A tryptophan on a loop of the target, a PRC-barrel domain-containing protein from Methanolobus, marked one end of the binding site. The 91-residue minibinder surrounded it with two helices and their connecting loop, and the same helices ran on across the target's strands. All structures and binding effects described here were computed rather than measured, and may be mistaken.

Target sequence: MTETFTLGIGERRNITKSFWGTIEDIMYCGMSSENTFSIGLLFSKGYQGHALNLYFPKRSSYITLNKRKYYIIDVNSEYITLQLPE

Starting binder, the first incumbent: NEDSAGETPEERERRRRVVTRHIDDFVAVLVAVEEALGRPPGPEVARLVRALIDAMMELQDAGAKRVPRKLRKARRFARELLRAAAREAAQ

In silico complex, binder last:
């Protein structure tokens, strides 16, 4: 198993080194229903005030962000644990 | 309220997941354009990046009856962006 990371509600992690600063961080936004969770895609500091809210089934094996697969180790009302792609 | 007048919670969840797939495709366009140019964008590409981002935000906020129109708008900007990036890369 490769590296994993965990995000609590509102916690964010940098996922790209874009020199344009288009997509910089993801954030765990919690469960929007008992079967759906939300990930925020946050733009860089140069685009602050812009965010995209993405919604995924709780039963997902992985999510795809920026064409990379992040496998879901655990997701619940308090946190999400994802495996970094490699 | 507005949700019960036009959409059930289950319909909203399905709409949000469908829209999520489209938005991820547009994000892939943004990444592909940045990679293809390998340098800071010129004014036309920069404007179209902003326009696509704004269209994606409109799409994610759209109710079910507006999704087709917002999706067509975002697709139009994505195509314009790809063409502009190709022109800039050729220079």

R39E, when placed in the incumbent, left predicted binding where it was. This binder loop residue hydrogen-bonded to target Trp20 through its backbone both before and after, which probably explained why reversing its charge mattered little. Arg39 stayed.

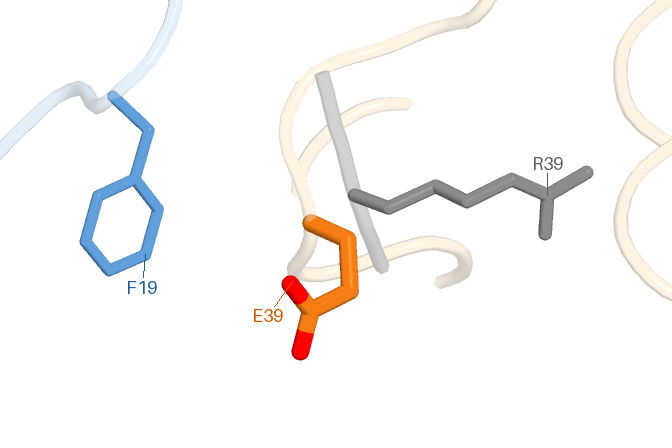
R39E near target Phe19, with the old side chain gray, the new one orange and the target blue. These views use one predicted model apiece and draw its polar contacts as dashes; the text goes by what most predictions agree on, which may be fewer bonds.

The D24N variant seemed, in the model, to bind more strongly, and it became the incumbent. On helix 1, aspartate had only grazed target Thr64, Leu65 and Asn66, whereas asparagine hydrogen-bonded to the Thr64 backbone. An amide can donate to a backbone carbonyl as a carboxylate cannot, a likely reason for the gain. Binder Ile23 also picked up target Leu52.

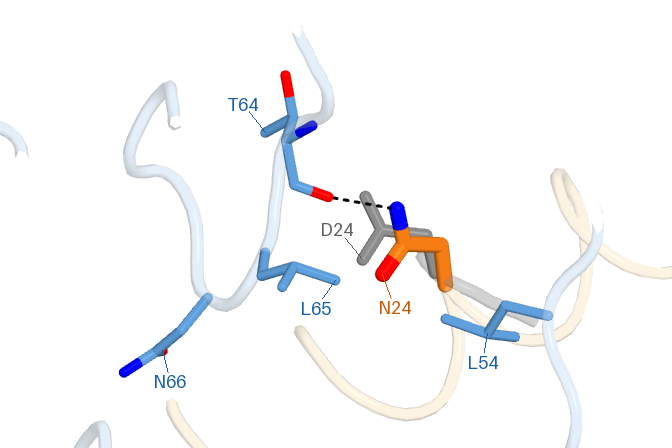
D24N with target Leu54, Thr64, Leu65 and Asn66.

Checked in silico, L37K looked like a major downgrade and was dropped. Leucine, late in helix 1, had rested against target Trp20, and with lysine no reliable binding arrangement emerged. A charged group was presumably a poor substitute for hydrocarbon beside the indole ring.

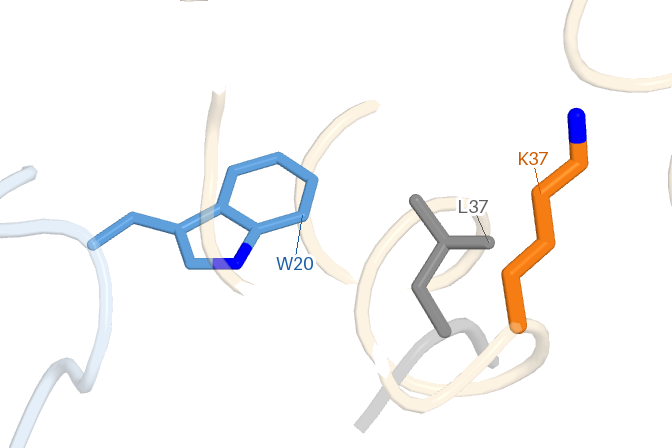
L37K laid onto the earlier design's pose, beside target Trp20.

With R16I+E34F, modelled binding fell sharply, and neither helix 1 replacement was kept. Binder Arg16 had lain against target Tyr55, while Glu34 had hydrogen-bonded to target Ser18 and the backbone of Phe19 and Trp20. The variant could not be placed with confidence. Phenylalanine cannot make those bonds, but either replacement could have been responsible.

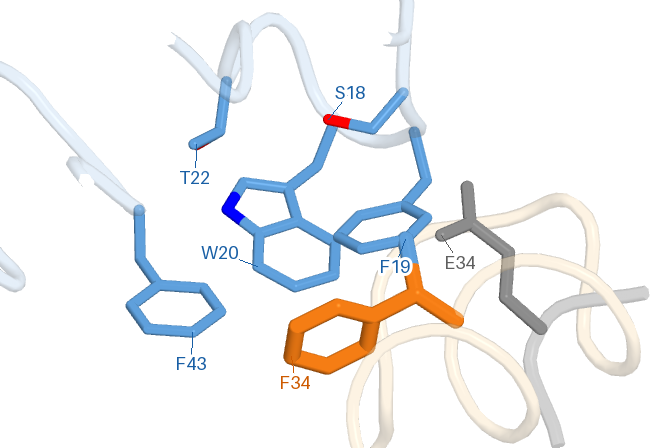
E34F with target Ser18, Phe19, Trp20, Thr22 and Phe43.

Placing E13I+V31I in the incumbent left computed binding about the same, so the pair was not adopted. On helix 1, Ile13 gave up glutamate's hydrogen bonds to target Ser33 and Thr36, while Ile31 met target Asn66 as valine had. Those bonds may have been worth little, unless the two replacements offset each other.

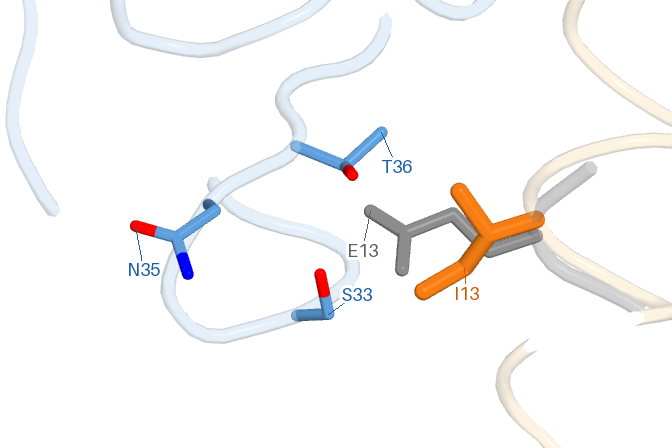
E13I with target Ser33, Asn35 and Thr36.

The M57T variant was predicted to bind about as strongly as the incumbent. Methionine on helix 2 had leaned on target His50, but the shorter threonine scarcely reached His50 or Leu52, and binder Ile23 lost its Leu52 contact. That packing appeared dispensable, though Met57 remained.

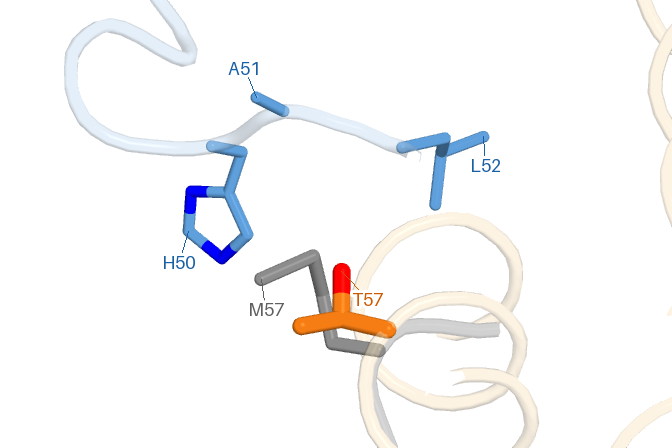
M57T with target His50, Ala51 and Leu52.

In silico, D54Q looked like a wash and was left out. The helix 2 aspartate had only brushed target His50, and glutamine found no lasting partner, so there was apparently little to lose.

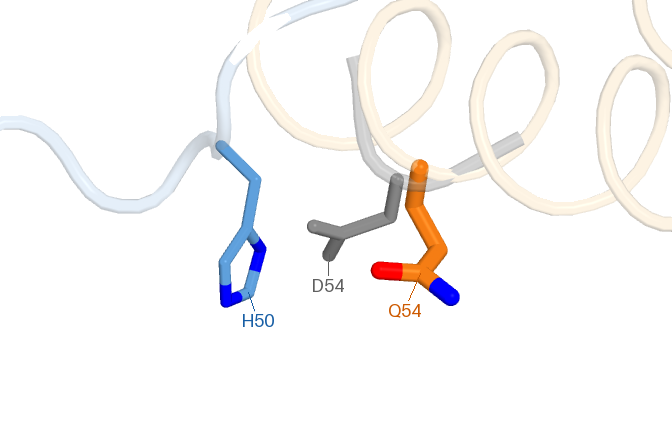
D54Q beside target His50.

When T20E was tried, binding dropped steeply, per the model. Binder Thr20, on helix 1, had nestled against target Leu54 and Phe56 while hydrogen-bonding to the Tyr55 backbone. Glutamate yielded no dependable complex, plausibly because it put a longer, charged side chain into a close-fitting, largely nonpolar spot. Threonine was retained.

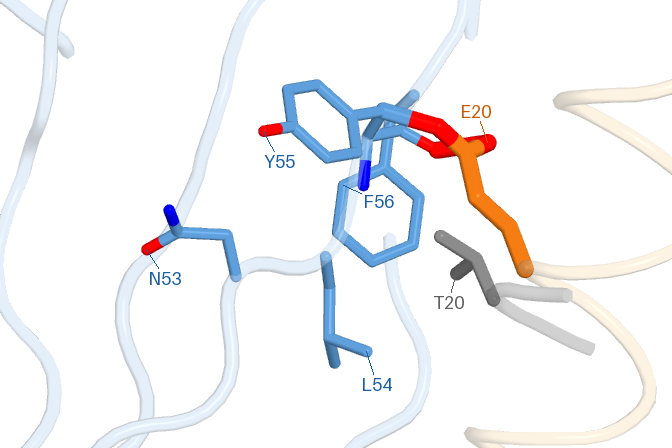
T20E with target Asn53, Leu54, Tyr55 and Phe56.

T20W+M57F shifted predicted binding very unfavorably and was discarded. It replaced both the threonine fitted against the target's Leu54 to Phe56 strand and the methionine on target His50, leaving the binder's placement uncertain. Taken with the glutamate result, this suggested little room at binder position 20, although Phe57 could have contributed.

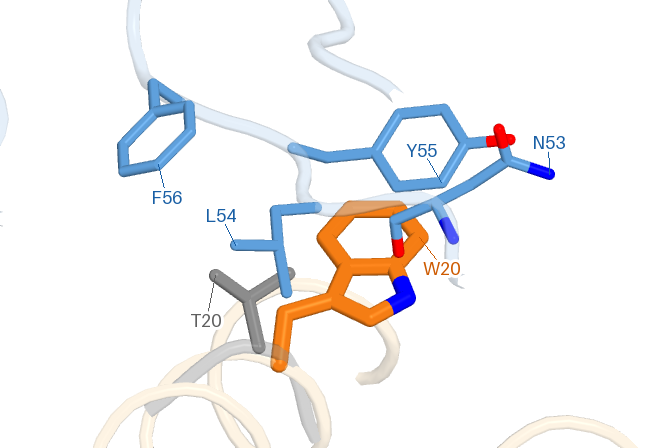
T20W with target Asn53, Leu54, Tyr55 and Phe56.

The P41F variant appeared to bind far less strongly than the incumbent in the prediction, so proline stayed. In the binder's connecting loop, Pro41 had formed part of the wall around target Trp20. The variant gave no trustworthy arrangement to inspect, but phenylalanine may have crowded the indole or loosened a turn that proline held rigid.

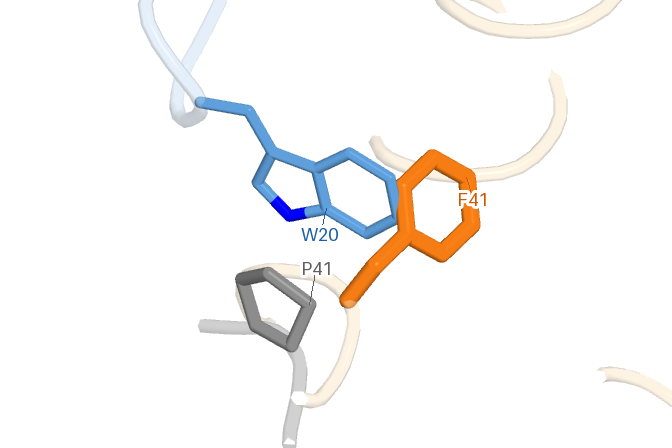
P41F laid onto the earlier design's pose, beside target Trp20.

Checked computationally, R17F looked like an upgrade and joined D24N in the incumbent. The helix 1 arginine had hydrogen-bonded to target Thr36 and the Asn35 backbone and touched Pro57. Phenylalanine instead settled against target Thr36, Tyr55, Phe56 and Pro57. This aromatic and proline-lined patch seemed to reward a flat nonpolar ring more than it did the polar bonds.

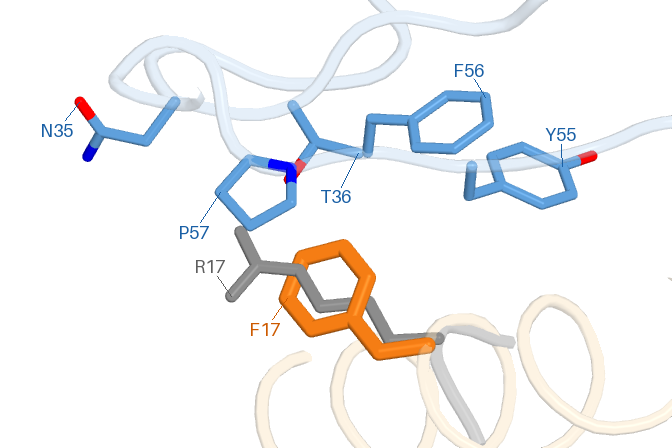
R17F with target Asn35, Thr36, Tyr55, Phe56 and Pro57.

With N24W, binding dropped, per the model, and Asn24 was kept. Tryptophan reached target Leu41, Leu54, Phe56 and Leu65 but gave up the bond to the Thr64 backbone. Binder Leu30 gained contact with target Ile23, while binder Ile23 and Ala28 lost target Leu52 and Lys67, respectively. The added hydrophobic surface apparently did not repay the lost bond and altered packing.

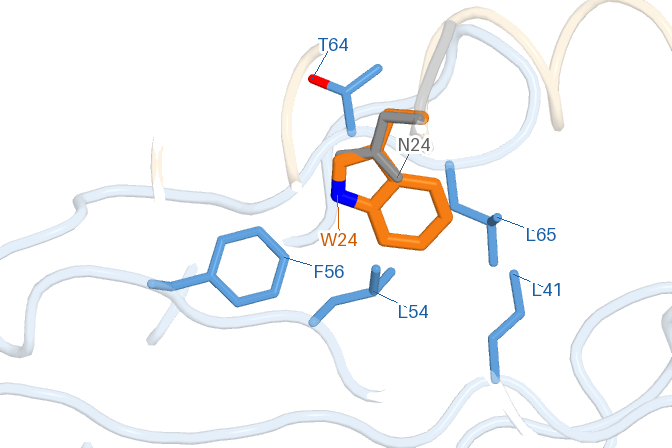
N24W with target Leu41, Leu54, Phe56, Thr64 and Leu65.

I23L+V31H, when placed in the incumbent, shifted predicted binding favorably, and both helix 1 replacements were carried forward. Leu23 kept isoleucine's contacts with target Leu52 and Leu54. His31 still met target Asn66 and also reached target Ile23, while binder Glu34 added a hydrogen bond to target Thr22. Histidine's longer reach may have helped, but neither replacement was tested alone.

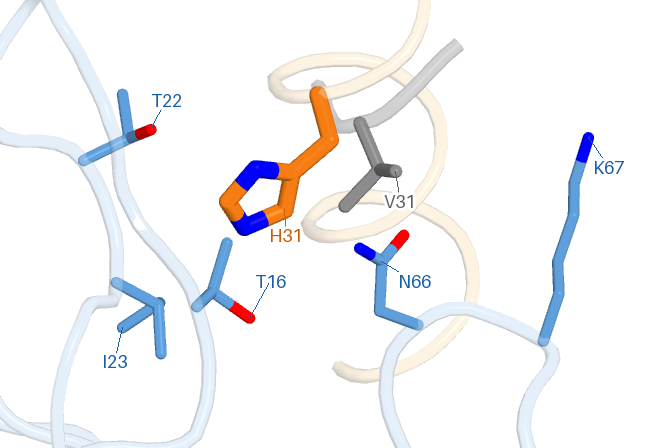
V31H with target Thr16, Thr22, Ile23, Asn66 and Lys67.

The E34F+M57Y variant was expected to bind less strongly than the incumbent and was set aside. Phe34 lay against target Trp20 and Gly21, without glutamate's bonds to Ser18, Thr22 and the loop backbone. Tyr57 met target Leu52 instead of His50 and Ala51. Binder Val33 and Arg39 lost their hold on target Trp20, as did Val27 on target Ile23, although binder Leu30 gained target Phe43 and His31 bonded to target Glu24. A weaker grip on the tryptophan loop was a plausible cause, but the pairing left that unresolved.

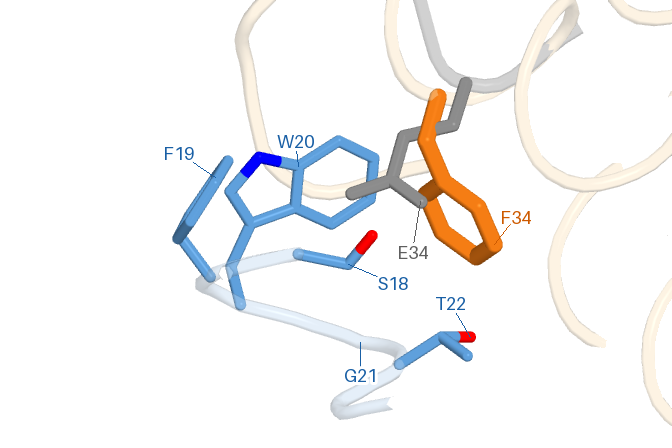
E34F with target Ser18, Phe19, Trp20, Gly21 and Thr22.

P40D came out roughly even in silico and was not adopted. This binder loop proline had rested on target Phe19, whereas aspartate only skimmed Phe19 and Trp20, and binder Ile53 lost target His50. The position seemed more forgiving than neighboring Pro41.

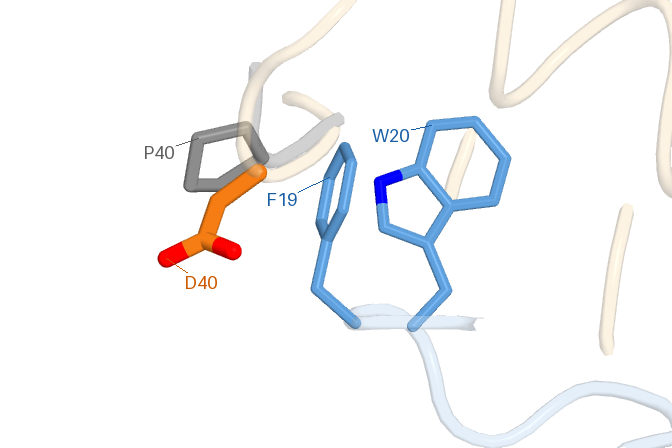
P40D with target Phe19 and Trp20.

D54Q was tried again in the updated incumbent, and modelled binding held steady. As before, a glancing contact with target His50 gave way to no consistent contact, and binder Asp54 stayed.

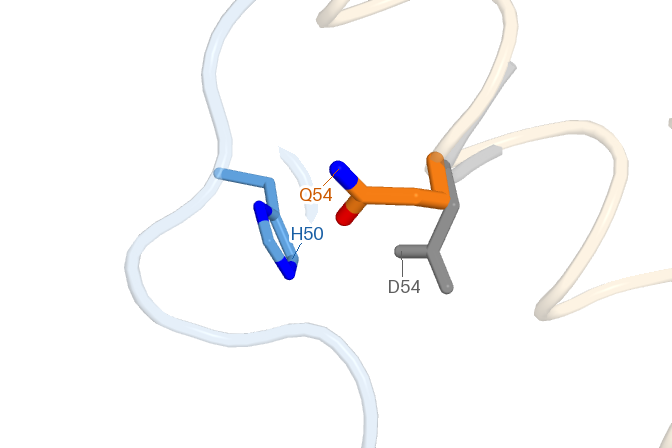
D54Q beside target His50.

The best design overall was R17F+I23L+D24N+V31H, which had a confidently modelled interface and was predicted to bind far better than the start.

Final sequence: NEDSAGETPEERERRRFVVTRHLNDFVAVLHAVEEALGRPPGPEVARLVRALIDAMMELQDAGAKRVPRKLRKARRFARELLRAAAREAAQ

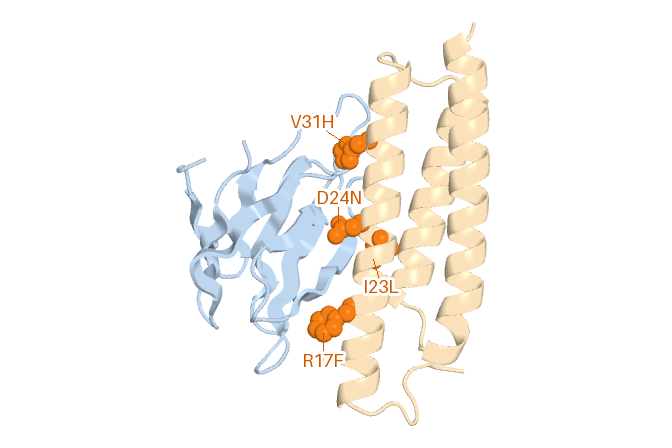
The whole final complex, with the target pale blue, the binder pale orange and side chains that differ from the start as orange spheres.

The predictions favored a binder that enclosed target Trp20 with nonpolar side chains, supplied here by Val33, Leu37, Pro41, Val45 and Val49, while Glu34 hydrogen-bonded to the same target loop. Along the target's strands, they favored an aromatic ring at binder position 17, a small threonine at 20 and an amide at 24 to meet the target's Thr64 backbone. Leu23 and His31 were favored as a pair. On helix 2, Ile53, Met56 and Gln60 also contacted the target but were never varied.

The predictions argued against lysine at binder position 37, phenylalanine at 41, glutamate at 20 and tryptophan at 24. Tryptophan at 20 and phenylalanine at 34 were also suspect, though seen only in pairs. The single replacements at 39, 40, 54 and 57 made little predicted difference.